# Side-chain requirements at a nanobody interface with an acyl carrier protein

## Sequences and binding site

The target was an acyl carrier protein from Actinomycetota: MTTVAEPAQLHDLIADVLDLDPGTVTDADTPATLPAWTSLRHLQLVVTLEEVYAVSFAYEEVRDVPSIGFLRDLLRGKGAAV

The starting binder was a nanobody (VHH) of 124 residues: QVQLVESGGGLVQAGGSLRLSCAASGRTFSLKAMGWFRQAPGKEREFVAAIYVRLGNTYYADSVKGRFTISRDNAKNTVYLQMNSLKPEDTAVYYCAAMSQYFSARTEEEYDYWGQGTQVTVSS

Co-folded model of the target and the binder:
Amino acid sequence: MTTVAEPAQLHDLIADVLDLDPGTVTDADTPATLPAWTSLRHLQLVVTLEEVYAVSFAYEEVRDVPSIGFLRDLLRGKGAAV
Amino acid sequence: QVQLVESGGGLVQAGGSLRLSCAASGRTFSLKAMGWFRQAPGKEREFVAAIYVRLGNTYYADSVKGRFTISRDNAKNTVYLQMNSLKPEDTAVYYCAAMSQYFSARTEEEYDYWGQGTQVTVSS
């Protein structure tokens, strides 16, 4: 398991929100590949990302998230160091 | 379930410091955030500070920012609120709270578990 200060910090946050073990998610993962990524957990993920990275998402930006890699790119576009 | 016990409250002079502790017991591995709220006589309970216990991120009300610090010890089941430069306006009952699902750490309604509270009185 990488530390919180490593490049995988976003992955560990997402895994924790989804109640998955550390190191089990990748940028290629999607709501289809992670059954734990339910509608409720999606809301929790969005709220947590906003809090942790001090960003705001428009509904349209996060309504349909195709992958974790998409979220990383979106966060980078908002100035988050991910 | 989870039980929360606050300690460390008391009487302190304005400008002084006080450290509150909140010990969690029970199913503590499920906790995502812990925080402090306060209620002064005749006022609504208000957010003071919170920490996402696994992620380490902290949040503060504007009224305490720069004066109060929330932290977690190595045991992971206890959080602290270091209160410096205390003012009479900080006089309140301070409640520890914990949240078992990831929601906004600043939103009182999302917290599942609450302590009985500890009185902090700041004399002028």
């Amino acid at each position: 398991m990488t530390t919180v200060a490593e490049p995988a910090q976003l992955h560990d946050l997402i895994a924790d929100v989804l109640d998955l073990d550390p190191g089990t998610v990748t940028d290629a993962d999607t709501p289809a590949t992670l059954p734990a990524w339910t509608s409720l957990r999606h809301l929790q993920l969005v709220v947590t990302l906003e809090e942790v990275y001090a960003v705001s998402f428009a509904y349209e930006e996060v309504r349909d998230v195709p992958s974790i890699g998409f979220l990383r790119d979106l966060l980078r576009g908002k100035g988050a160091a991910v | 379930q989870v039980q929360l016990v606050e300690s460390g409250g008391g009487l302190v002079q304005a400008g002084g410091s006080l450290r509150l502790s909140c010990a969690a017991s029970g199913r503590t591995f499920s906790l995502k955030a812990m925080g402090w709220f306060r209620q002064a006589p005749g006022k609504e309970r208000e957010f003071v500070a919170a920490i996402y216990v696994r992620l380490g991120n902290t949040y503060y009300a504007d009224s305490v920012k720069g004066r109060f610090t929330i932290s977690r010890d190595n045991a992971k089941n206890t959080v602290y609120l270091q209160m410096n430069s205390l003012k009479p306006e900080d006089t309140a009952v301070y409640y520890c709270a914990a949240m078992s699902q990831y929601f906004s750490a600043r939103t009182e309604e999302e917290y599942d578990y609450w302590g009985q509270g500890t009185q902090v009185t700041v004399s002028s």

Residues are numbered sequentially along each chain, without an antibody numbering scheme. The site comprised two helical stretches of the target, one bearing L13, D16 and V17 and the other L40, L43, Q44, V47, T48, E51 and V52, together with loop residues E6, P7 and A8. It thus offered nonpolar surface interspersed with acidic and other polar groups, which the nanobody met mainly through its CDR2 and CDR3 loops.

All structures and binding effects described here were computed and would need confirmation by experiment. Each mutant was built on, and compared with, the running best, initially the starting binder.

## The aromatic residues of CDR2 and CDR3

The first mutant, R54Y+Y59I+F103I, was predicted to be highly unfavorable for binding. In the starting binder, R54 formed a salt bridge with target D16, Y59 lay against target E51 and hydrogen-bonded to its backbone, and F103 rested on target Q44. The mutant could not be placed reliably on the target, and the loss could not be assigned to any one mutation.

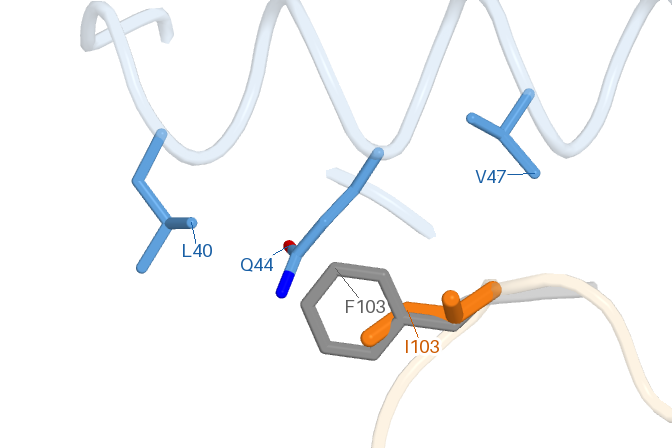
F103I overlaid on the earlier pose, with the old side chain in gray, the new one in orange and target L40, Q44 and V47 in blue. The close-ups each come from a single predicted structure, whose polar contacts are dashed; the text counts only contacts that most of the models share.

The predicted affinity of Y52V was severely compromised. The tyrosine had covered target E51 and V52, and without it no dependable binding mode emerged. Valine is hydrophobic but short, and probably could not span the same surface.

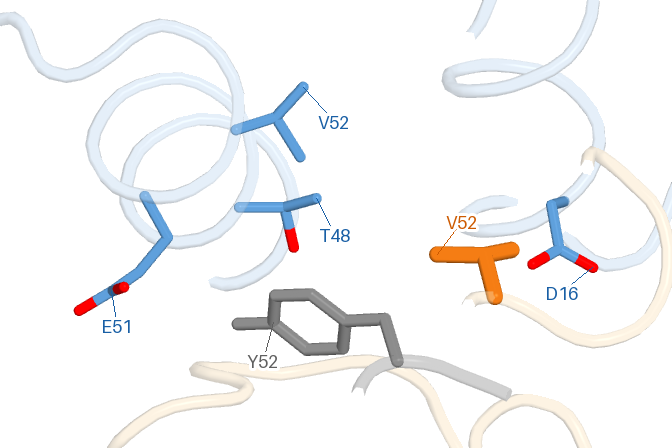
Y52V beside target D16, T48, E51 and V52.

With Y102S, the modelled association seemed to deteriorate sharply. Binder Y102 had bridged the two helical stretches, contacting target D16, V17 and T48 while hydrogen-bonding to D16. Serine retains a hydroxyl but lacks the reach and bulk of the ring, which may explain why the complex became ill-defined.

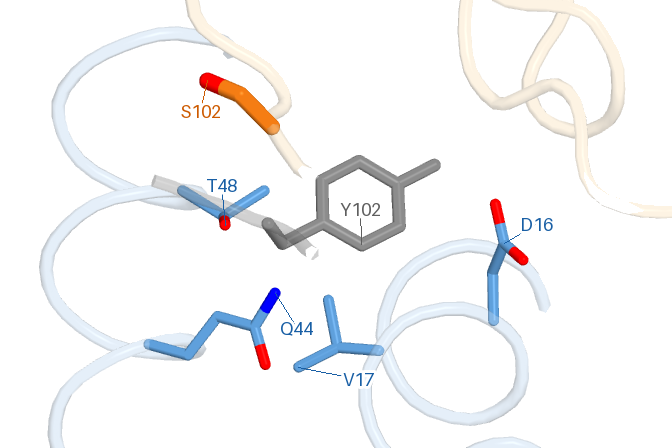
Y102S among target D16, V17, Q44 and T48.

## The helical face from target R41 to V52

N57S+Q101E+F103Y was computed to be favorable and became the running best. Binder E101 kept the hydrogen bond that glutamine had made to target Q44 and added a salt bridge with target R41. Binder Y103 preserved the ring's contact with Q44 and also hydrogen-bonded to it, whereas S57 only grazed target V52, against which asparagine had packed. Elsewhere, the backbone of binder A105 gained a hydrogen bond to target E51, and binder K32 lost its salt bridge with target D19. Better polar complementarity around R41 and Q44 was a plausible cause of the gain, although none of these mutations was tested alone.

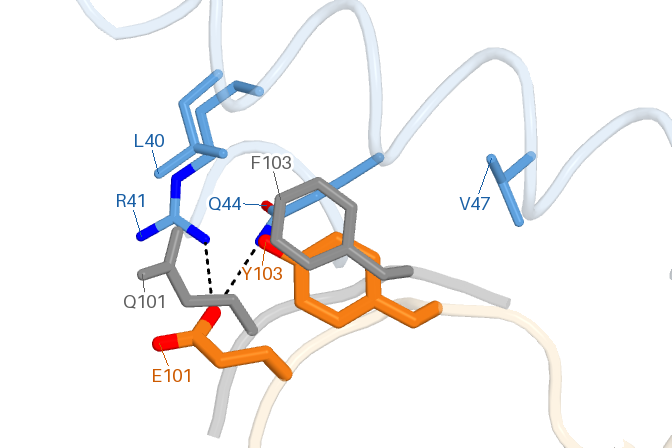
F103Y and Q101E with target L40, R41, Q44 and V47.

On this new background, the computed affinity of S57R+Y102F+R106N was greatly reduced. The mutant lacked both the Y102 hydroxyl that bonded to target D16 and the R106 charge that paired with target E51, and it carried a bulky arginine near target V52. Any of these changes could have accounted for its uncertain placement.

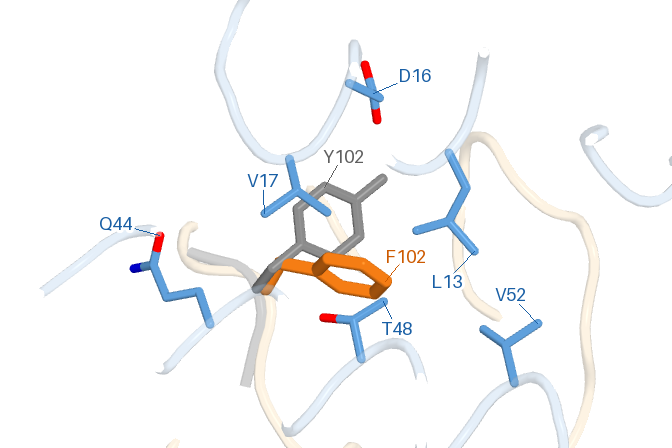
Y102F overlaid on the earlier pose, near target L13, D16, V17 and T48.

With Y52F+S57G+Y102D, the predicted association seemed to weaken drastically, and no clear pose remained. Aspartate replaced the bridging ring with a negative charge close to target D16, where repulsion would be expected. Removal of the binder's Y52 hydroxyl and the flexibility of glycine may also have contributed.

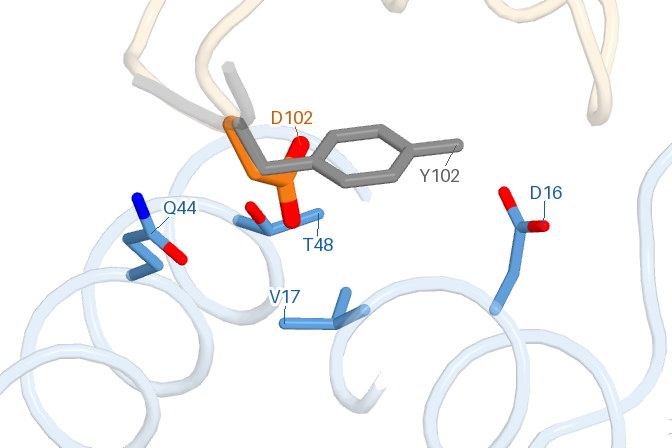
Y102D superimposed on the earlier pose, with target D16, V17, Q44 and T48.

## The CDR2 loop and its flanks

L55P was predicted to be strongly unfavorable. Leucine had rested on target L13, whereas proline met target Q9, V52 and Y53 in a shifted pose. Binder K32, R54 and Y59 found new partners in target D16, D12 and A54, respectively, but Y59 lost its hold on target E51 and binder E101 its salt bridge with target R41. Proline's constrained backbone may have reshaped the loop, and the new contacts evidently did not compensate.

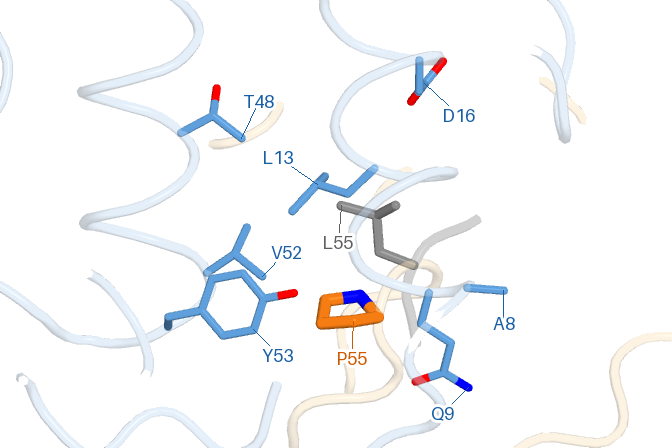
L55P with surrounding target residues, including Q9, L13, V52 and Y53.

The modelled affinity of R54Y+S57Q+E101Y was heavily compromised. Tyrosines replaced the binder residues that had formed salt bridges with target D16 and R41, and no credible complex was obtained. Lost charge pairing was a reasonable explanation, but it could not be separated from the added bulk, including that at position 57.

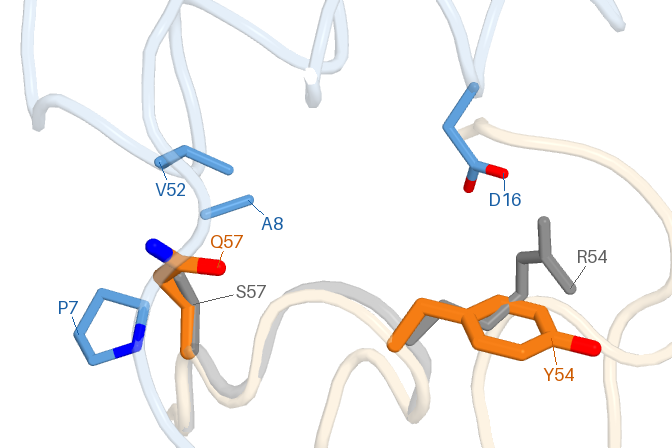
S57Q and R54Y overlaid on the earlier pose, with target P7, A8, D16 and V52.

With Y59K, the computed association seemed to deteriorate markedly. Lysine might appear a natural partner for target E51, yet the mutant had no well-defined pose. The flat ring that had lain against E51 apparently offered something that a flexible, charged chain could not.

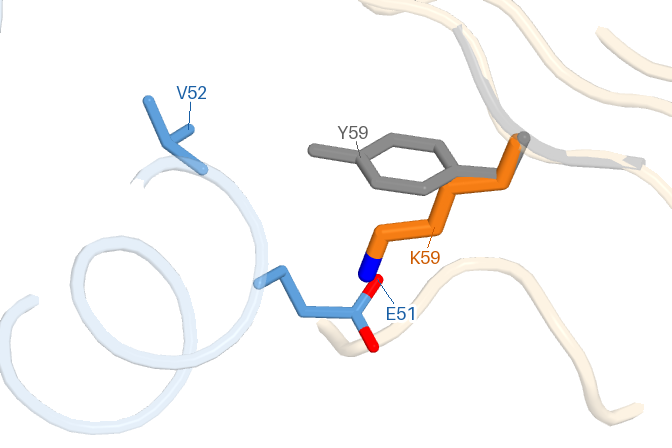
Y59K laid onto the earlier pose, beside target E51 and V52.

G56E was very unfavorable in the prediction. Neither glycine nor glutamate touched the target consistently, so the contacts did not explain the result. Glycine may have allowed a backbone conformation that other residues adopt poorly.

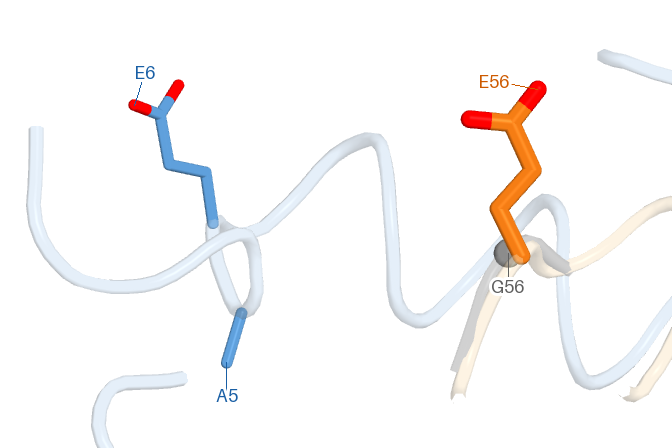
G56E near target A5 and E6.

Affinity for Y52N+S57G+Y102F was predicted to be much lower. The mutant gave up the ring that covered target E51 and V52 along with the hydroxyl directed at target D16, and its position on the target was unresolved. The change at binder position 52 resembled Y52V, although its share of the loss was unknown.

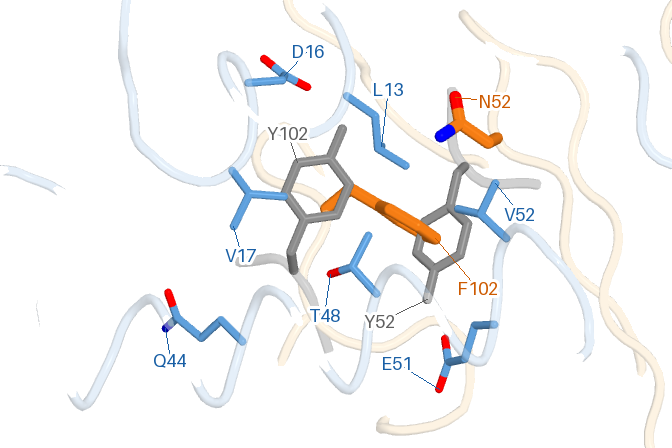
Y102F and Y52N with target residues including D16, V17, T48, E51 and V52.

With Y52R alone, the modelled association seemed to decline steeply, leaving no trustworthy pose. Arginine is long and could in principle pair with target E51, but like valine it failed to replace tyrosine. Together, these single mutants suggested a need for aromatic shape at binder position 52.

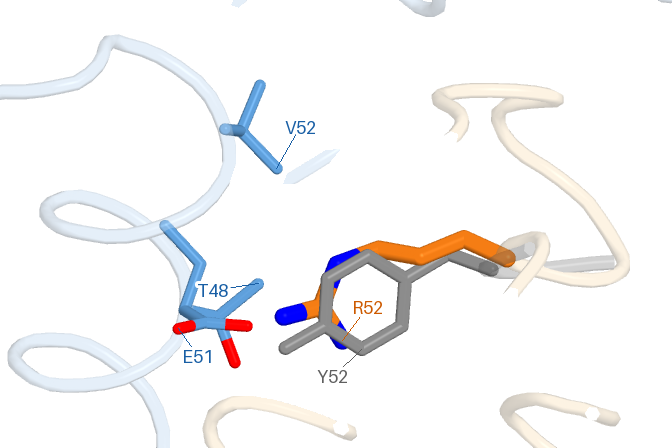
Y52R superimposed on the earlier pose, with target T48, E51 and V52.

## CDR3 and the CDR2 turn

Y102F+S104K+A105K was computed to be highly unfavorable. Binder S104 and the backbone of A105 had both hydrogen-bonded to target E51, and the mutant could not be positioned with confidence. Lysines may have crowded this close approach despite their complementary charge, although the missing Y102 hydroxyl confounded that interpretation.

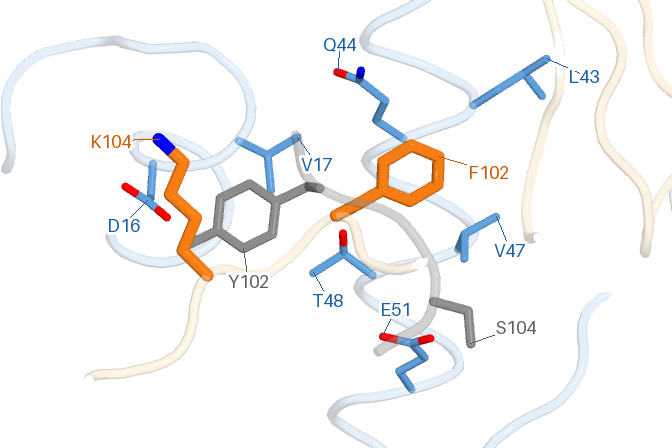
Y102F and S104K with target residues including D16, V47, T48 and E51.

The expected affinity of Y52S+S57R+E101K was severely compromised, and no convincing binding mode was found. Serine removed the ring at binder position 52, while lysine reversed the charge facing target R41. Lost packing and electrostatic repulsion were both plausible, and the role of the new arginine was undetermined.

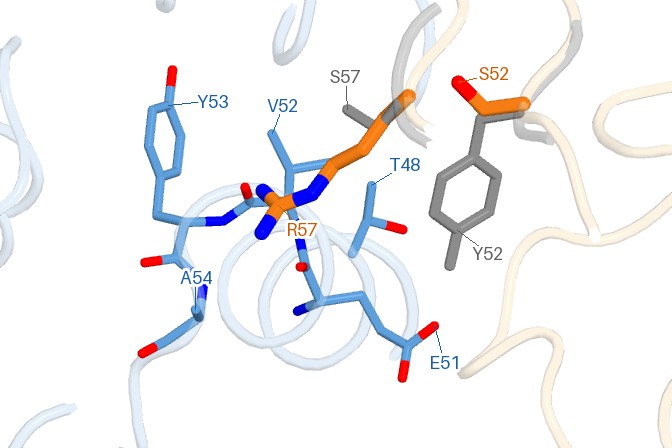
S57R and Y52S overlaid on the earlier pose, with target T48, E51, V52, Y53 and A54.

With G56Q, the predicted association seemed to worsen greatly. Position 56 still made no persistent contact; binder K32 regained its salt bridge with target D19, and binder Y103 lost its hydrogen bond to target Q44. Because neutral glutamine and acidic glutamate were both poorly tolerated, the loss of glycine was a likelier cause than charge.

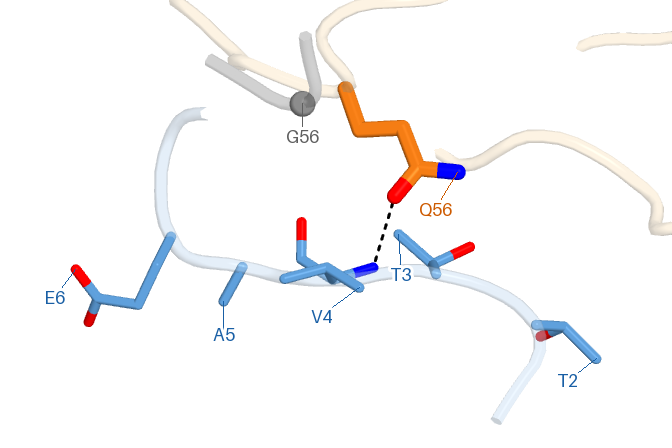
G56Q near target residues T2 to E6.

Y102R was modelled as strongly unfavorable. Arginine could in principle have paired with target D16, but no reliable complex resulted. As with serine, the probable deficit was the ring that had fitted against target V17 and T48.

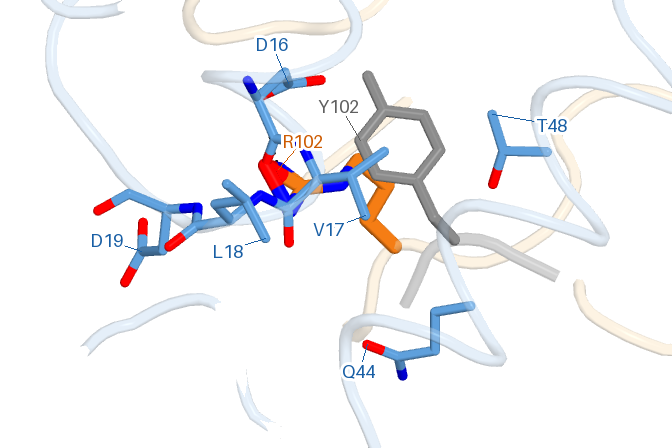
Y102R with target residues including D16, V17, Q44 and T48.

The computed affinity of L55R+Y102T+R106V was far lower, and the binder's orientation was uncertain. The mutations put a charge beside the nonpolar target L13, shortened the bridging residue at binder position 102 and removed the arginine that paired with target E51. Their individual costs could not be distinguished.

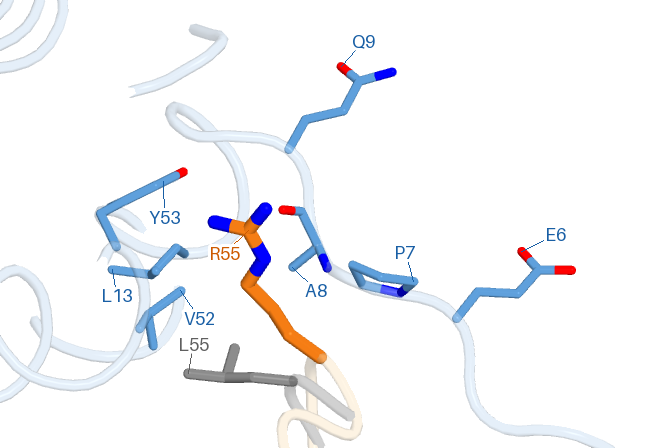
L55R laid onto the earlier pose, with target residues including A8, Q9, L13 and V52.

## Positions facing target Q44 and E51

With E101T, the modelled association seemed to deteriorate severely, and the pose was no longer well determined. Glutamate had reached target R41 and Q44, and the original glutamine had also reached Q44. Threonine, uncharged and branched close to the backbone, was probably too short for either.

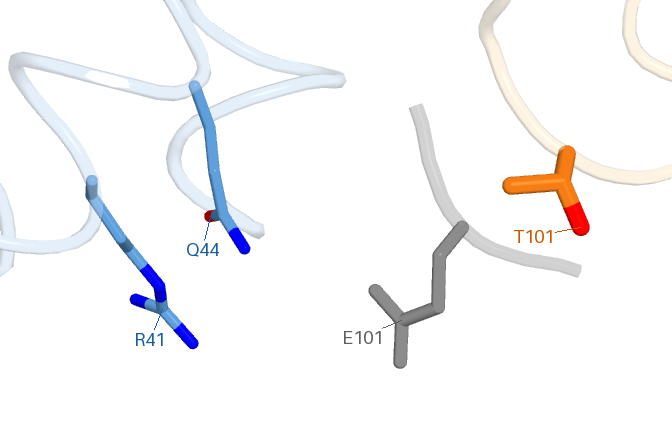
E101T beside target R41 and Q44.

Y59F was predicted to be favorable and became the running best. Phenylalanine gave up the hydrogen bond to the backbone of target E51 but lay against both E51 and V52. Binder Y52 gained contact with target T48 and binder L55 with target D16, while Y103 lost its hydrogen bond to target Q44. Removing the hydroxyl may have allowed CDR2 to settle more closely onto the helices.

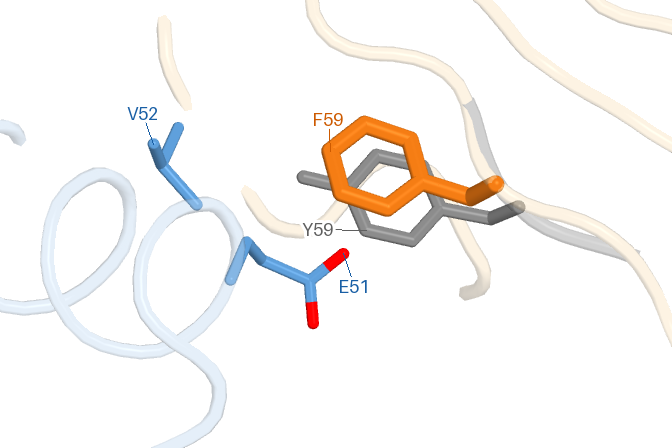
Y59F beside target E51 and V52.

## The interface as a whole

The best design overall carried N57S+Y59F+Q101E+F103Y and was predicted to bind far better than the starting nanobody.

Its sequence was: QVQLVESGGGLVQAGGSLRLSCAASGRTFSLKAMGWFRQAPGKEREFVAAIYVRLGSTFYADSVKGRFTISRDNAKNTVYLQMNSLKPEDTAVYYCAAMSEYYSARTEEEYDYWGQGTQVTVSS

Its interface was modelled with confidence and included a hydrogen bond between the backbones of binder L55 and target A8. Binder E101 still bonded to target Q44, but the earlier salt bridges from E101 to target R41 and from binder R106 to target E51 were not evident in this model.

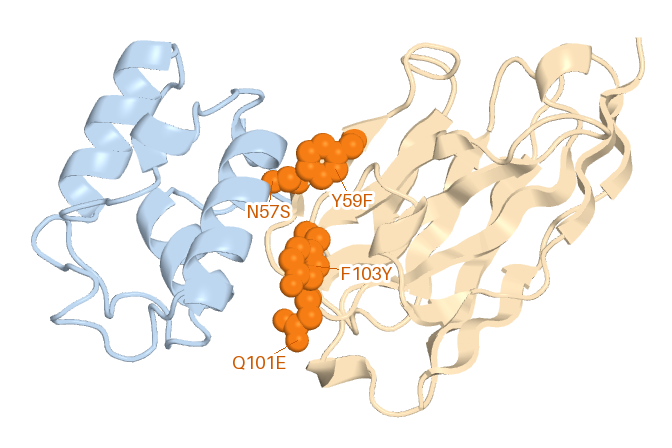
The final complex, with the target in pale blue, the binder in pale orange and the side chains that differ from the start as orange spheres.

The predictions favored aromatic packing across the target helices. On the binder, this meant tyrosine at 102 spanning target D16, V17 and T48, tyrosine at 52 over target T48, E51 and V52, and phenylalanine in preference to tyrosine at 59. The hydroxyls at 52 and 102 were never tested in isolation, although every mutant lacking either fared much worse.

Around this core, the models favored leucine at binder position 55 against target L13, glycine at 56, and a long polar side chain at 101, glutamate in the best design, reaching target Q44. That design also had an aromatic ring at 103 on Q44, R54 paired with target D16, and the small S104 and A105 bonded to target E51, although these positions were varied only in combination.

The predictions argued against shrinking the core aromatics or position 101, placing proline at 55, or replacing the glycine at 56. They also disfavored exchanging a ring for a positive charge merely because an acidic target residue lay nearby, as Y52R, Y59K and Y102R each illustrated.